Engineer: The target is the GyrI-like small molecule binding protein from Bacillales.

Target sequence: MYAEGEQVKIYAELEYVGDQDEITIYHAASPFYFPMTEKTRNIEIPFPMEEPLLQTTLKNGEPLKEEYKRAGGYGSQDEKEYVEFMKKFLNEEFLPGYYVMNGYADFFVETENEGEKVKEDYRIKAQIDFIVSGIE

Starting binder: MEELREELLRRMEEVFRELKREFPDADRMIGFIFYAYSPNGGAEVFRGRAYAIPVRVDGERTLLTFEFRRGESVDEFFERVRREVAEFRRRRRR

Analyst: Every structure and binding outcome here is computed, not measured.

Engineer: What does M29L/Y35V do in the binder's first strand?

Analyst: Predicted binding is about the same. L29 rests on target V17 as methionine does. V35 loses tyrosine's hydrogen bonds to target E13 and K65, but both positions keep their backbone pairing, which may matter more.

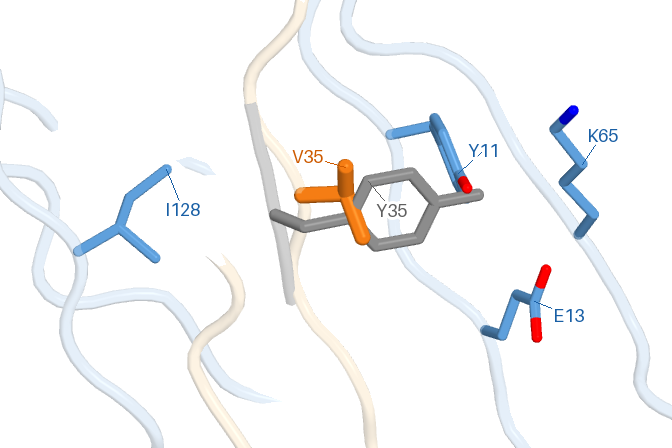
Y35V near target Y11, E13 and K65, with the old side chain gray, the new one orange and target residues blue. The close-ups each come from a single predicted structure, whose polar contacts are dashed; the text follows the consensus of the predictions, so the two can differ.

Engineer: And F32Y/E44K, in the first and second strands?

Analyst: The variant is about as likely to bind, by the model. Tyrosine fills the same largely nonpolar site around target L14, A105 and I124, adding a hydrogen bond to the Y104 backbone. K44 has no lasting contact, and binder R17 loses its salt bridge to target D19.

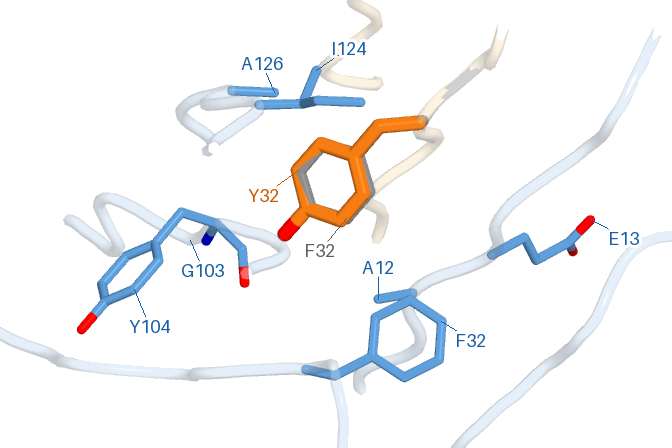
F32Y among target F32, Y104, I124 and A126.

Engineer: What about D27E/F46W?

Analyst: Little change in binding is expected. The loop substitution removes a close approach between like charges, binder D27 and target E120, but binder R61 loses its salt bridge to E120. Either ring at position 46 only grazes the target.

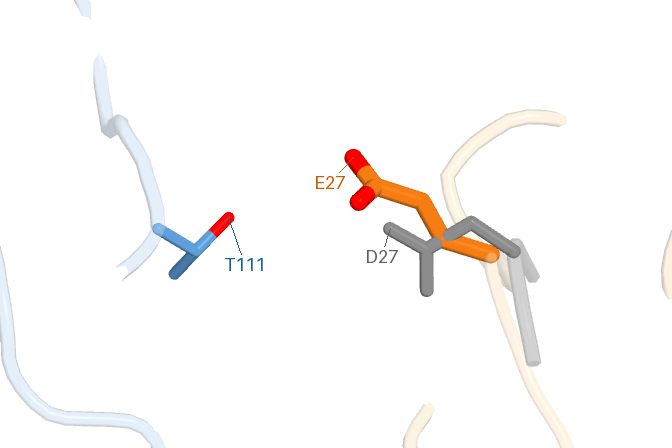
D27E beside target T111.

Engineer: How does I30L/I33F fare in the first strand?

Analyst: Predicted binding holds level. L30 trades target I124 for L14, staying in hydrophobic surroundings. F33 keeps the backbone bond to target E13 and also lies against that residue.

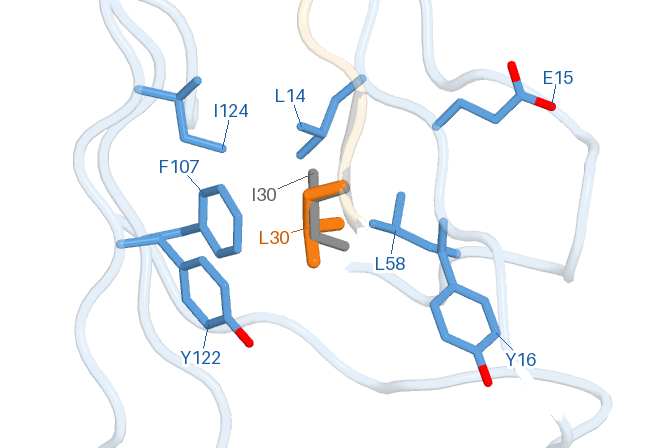
I30L among target L14, Y16, F107 and Y122.

Engineer: And R28M/L63F, in the first and fourth strands?

Analyst: That is predicted to impair binding. M28 still touches target Y16 but loses arginine's salt bridge to E120 and hydrogen bond to Y122, while F63 adds contact with target D121. The missing charge is a plausible cause, though neither substitution appears alone.

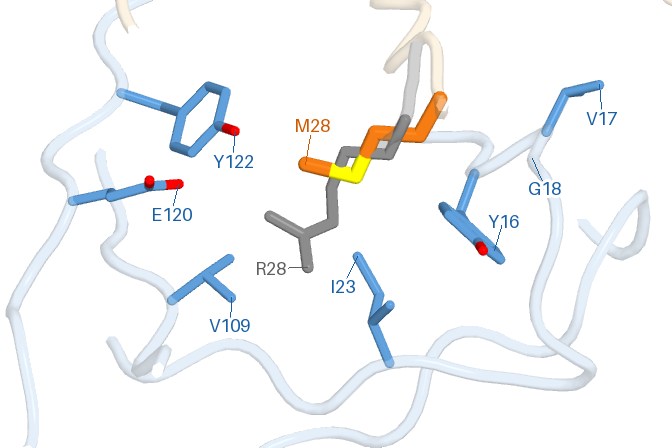
R28M near target Y16, E120 and Y122.

Engineer: What happens with R47A/E67D?

Analyst: Expected binding is similar, so the starting design remains the current lead. Loop position 47 only skims target I128. In the fourth strand, the shorter D67 loses a hydrogen bond to the target Q127 backbone, apparently at little cost.

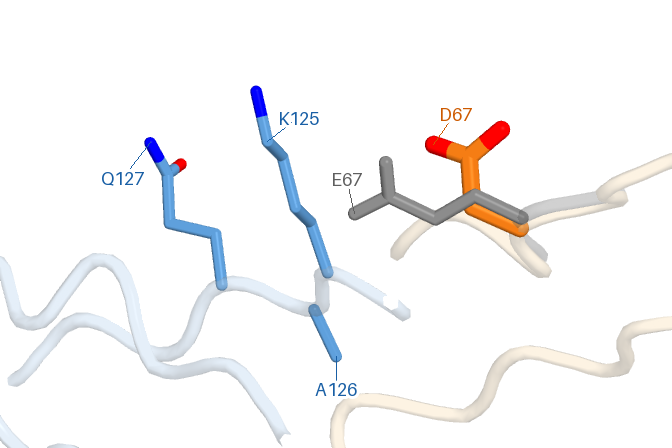
E67D beside target K125, A126 and Q127.

Engineer: And R28K/R49N?

Analyst: This variant is more likely to bind, by the model, and becomes the current lead. K28 retains the contact with target Y16 and salt bridge to E120, without the Y122 hydrogen bond. Third-strand position 49 stays marginal, and binder A52 gains contact with target Y122. These contacts don't clearly explain the gain.

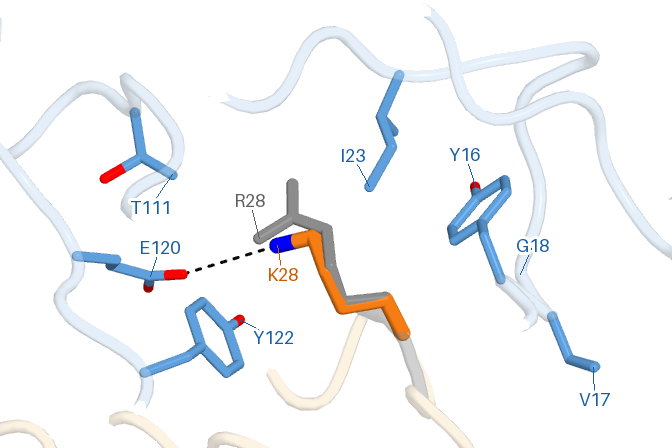
R28K near target Y16, E120 and Y122.

Engineer: What does A36L/E67D do?

Analyst: It is expected to be a much weaker binder. First-strand L36 reaches target F34, M101 and I128, D67 loses its bond to target Q127, and the binder shifts, taking K28 off target Y16 and E120. Since E67D is tolerated alongside R47A, crowding by leucine is a reasonable but unproven explanation.

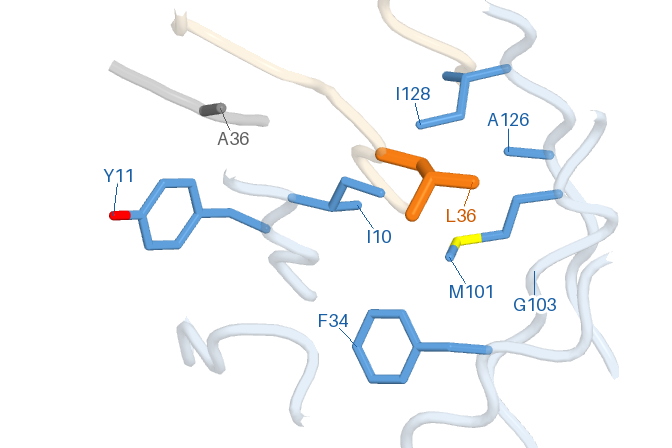
A36L near target F34, M101 and I128, with the old binder overlaid on the new pose.

Engineer: And M29Q/E67N?

Analyst: The model makes this far less likely to bind. Polar Q29 loses both backbone pairing and nonpolar contact with target V17, and N67 loses the bond to target Q127. The binder moves so that its G31 pairs with V17 instead, suggesting a slipped strand register.

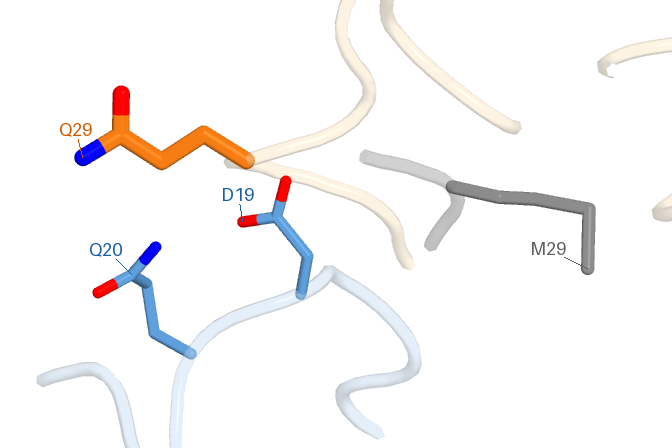
M29Q near target D19 and Q20, with the old binder overlaid on the new pose.

Engineer: How about A43P/R61V?

Analyst: Predicted binding hardly moves. Fourth-strand V61 gives up the salt bridge to target E120, while loop residue P43 gains a backbone hydrogen bond to target Y2. The effects may cancel, or both may be small.

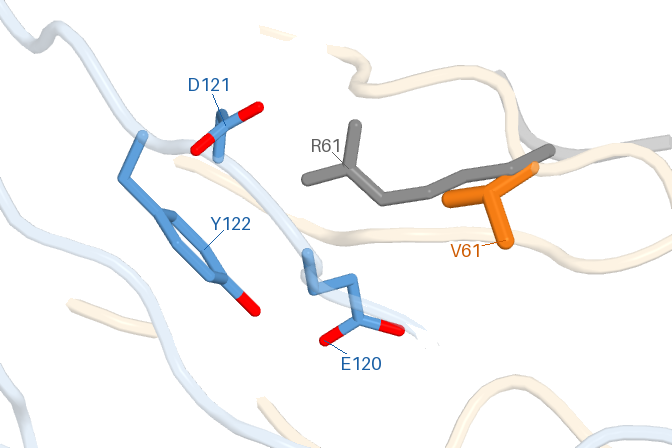
R61V beside target E120, D121 and Y122.

Engineer: And D27P/R61I?

Analyst: A weaker binder is expected. I61 touches target E120 without a salt bridge, and P27 loses the loop's faint contact with target G18 and D19. The previous variant tolerates losing that bridge, so proline's rigidity may contribute, but the contacts don't settle it.

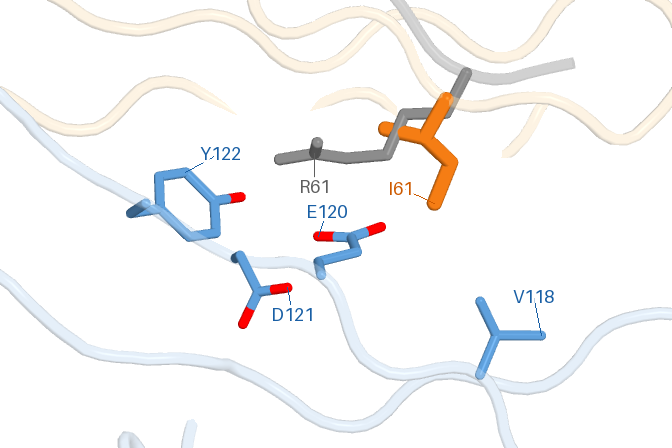
R61I near target V118, E120 and Y122.

Engineer: What comes of F32L/T65E?

Analyst: The pair is predicted to improve binding and joins the current lead. L32 stays against target L14, F32, A105 and I124, while fourth-strand E65 brushes target R123. Binder F46 gains backbone pairing with target D129. The smaller leucine might let the second strand settle, though its effect can't be separated from that of T65E.

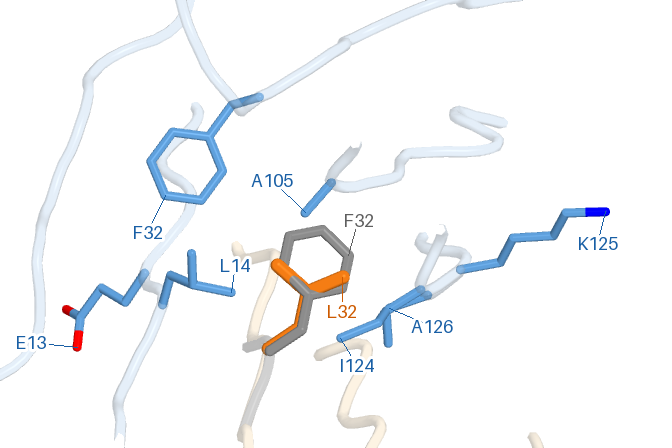
F32L among target L14, F32, A105 and I124.

Engineer: And F16Y/L32P?

Analyst: That variant is less likely to bind, by the model. In the binder's helix, Y16 exchanges packing against target V17 and G18 for a hydrogen bond to D19. P32 loses target L14, K125 and A126, and binder R5 loses its salt bridges. Proline lacks a backbone NH and may distort the strand.

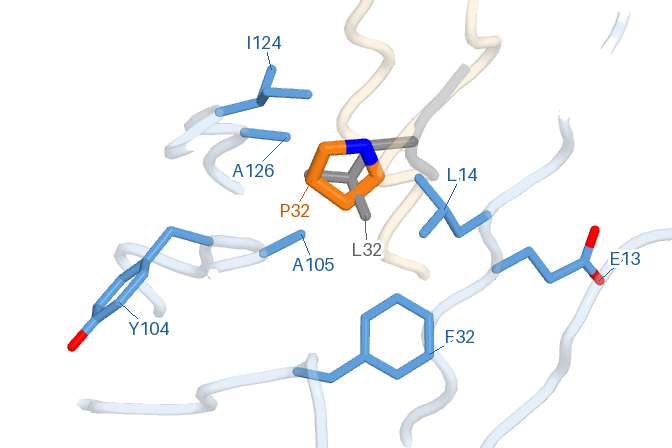
L32P near target L14, F32, A105 and I124.

Engineer: What about F46E/E65G?

Analyst: No real difference in binding is predicted. E46 loses the backbone pairing with target D129, and G65 has no stable contact. Binder A36 and S38 pick up target Y2, perhaps compensating.

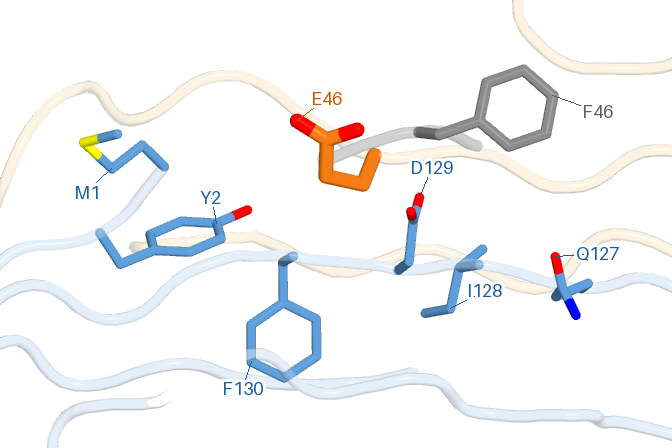
F46E near target I128, D129 and F130.

Engineer: And G31R/Y37E, in the first strand?

Analyst: It is expected to bind comparably. Both positions keep their backbone bonds, and E37 leans on target Y11. R31 forms a salt bridge with target E15 as binder R5 loses its own, so one bridge seems simply to replace another.

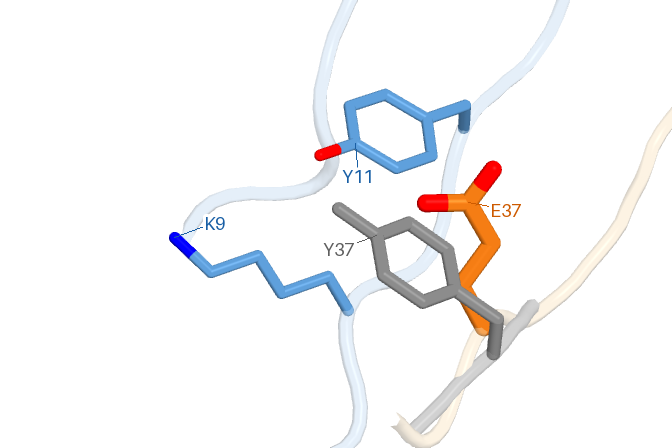
Y37E beside target K9 and Y11.

Engineer: How does E13M/K20R do in the helix?

Analyst: Predicted binding is essentially unchanged. M13 meets target V17 as glutamate does, and R20 preserves the positive charge paired with target D19. Binder F16 loses its contacts with target V17 and G18.

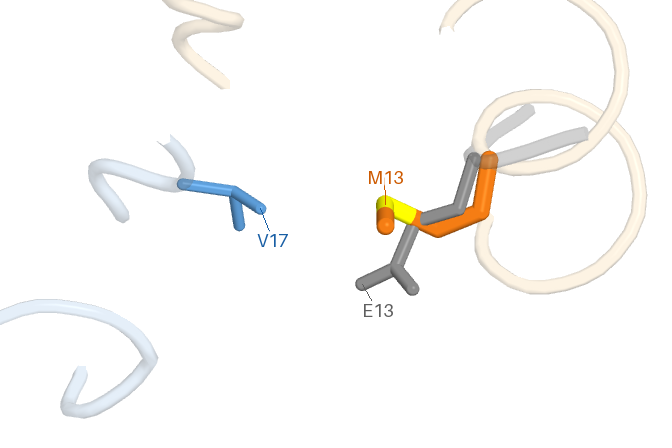
E13M beside target V17.

Engineer: And the loop substitutions A43L/R47H?

Analyst: This is expected to be a stronger binder and becomes the current lead. L43 reaches a hydrophobic patch of target V8, F130 and V132, where alanine makes little contact. Binder E44 and V45 gain packing against target I131 and I128, respectively, while H47 stays peripheral. The added nonpolar contact is a likely reason, though the substitutions come together.

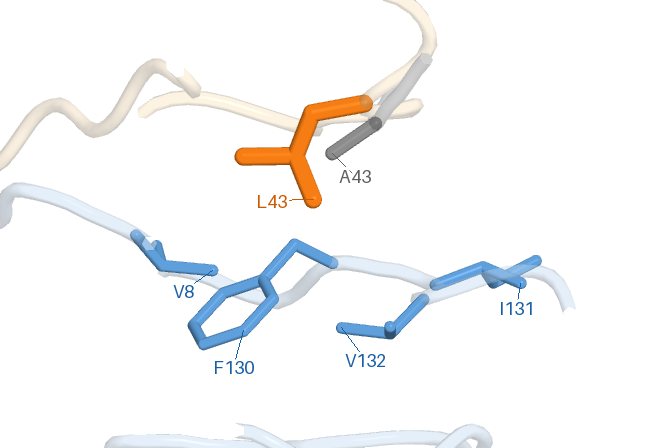
A43L against target V8, F130, I131 and V132.

Engineer: Which design is best overall?

Analyst: The one carrying R28K/F32L/A43L/R47H/R49N/T65E, which the model makes far more likely to bind than the start, with a confidently predicted interface.

Final binder: MEELREELLRRMEEVFRELKREFPDADKMIGLIFYAYSPNGGLEVFHGNAYAIPVRVDGERTLLEFEFRRGESVDEFFERVRREVAEFRRRRRR

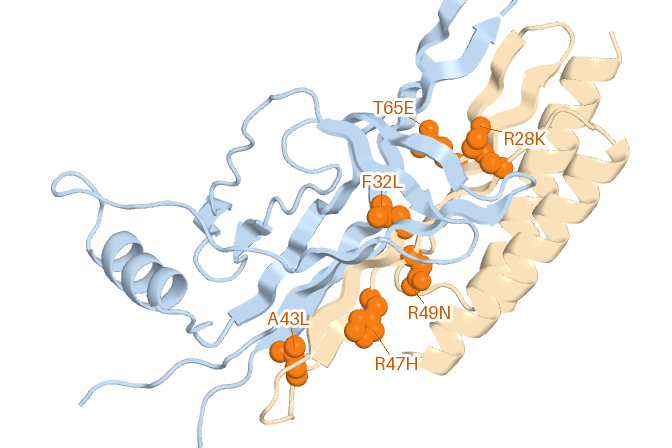
The final complex, with the target pale blue, the binder pale orange and side chains that differ from the start as orange spheres.

Engineer: What does this target want from a binder?

Analyst: The predictions favor backbone pairing along two strands: binder 29, 31, 33, 35 and 37 with the target stretch from V17 back to K9, and binder 44 and 46 with target I131 and D129. Several of these positions accept quite different side chains.

They also favor hydrophobic residues at binder 30, 32 and 34, facing the surface around target L14, I124 and I128. Bigger is not always better there, as the best design has leucine at 32. It keeps a nonpolar residue at 29 and a small one at 36, and puts leucine at 43 against target V8, F130 and V132. Around the edge, positive side chains at binder 5, 20 and 28 meet target E13, D19 and E120.

The predictions disfavor variants with bulk at 36 or glutamine at 29, both of which shift the binder, and those with proline at 27 or 32 or an uncharged residue at 28. Each of those warnings comes from paired substitutions, so it remains an inference.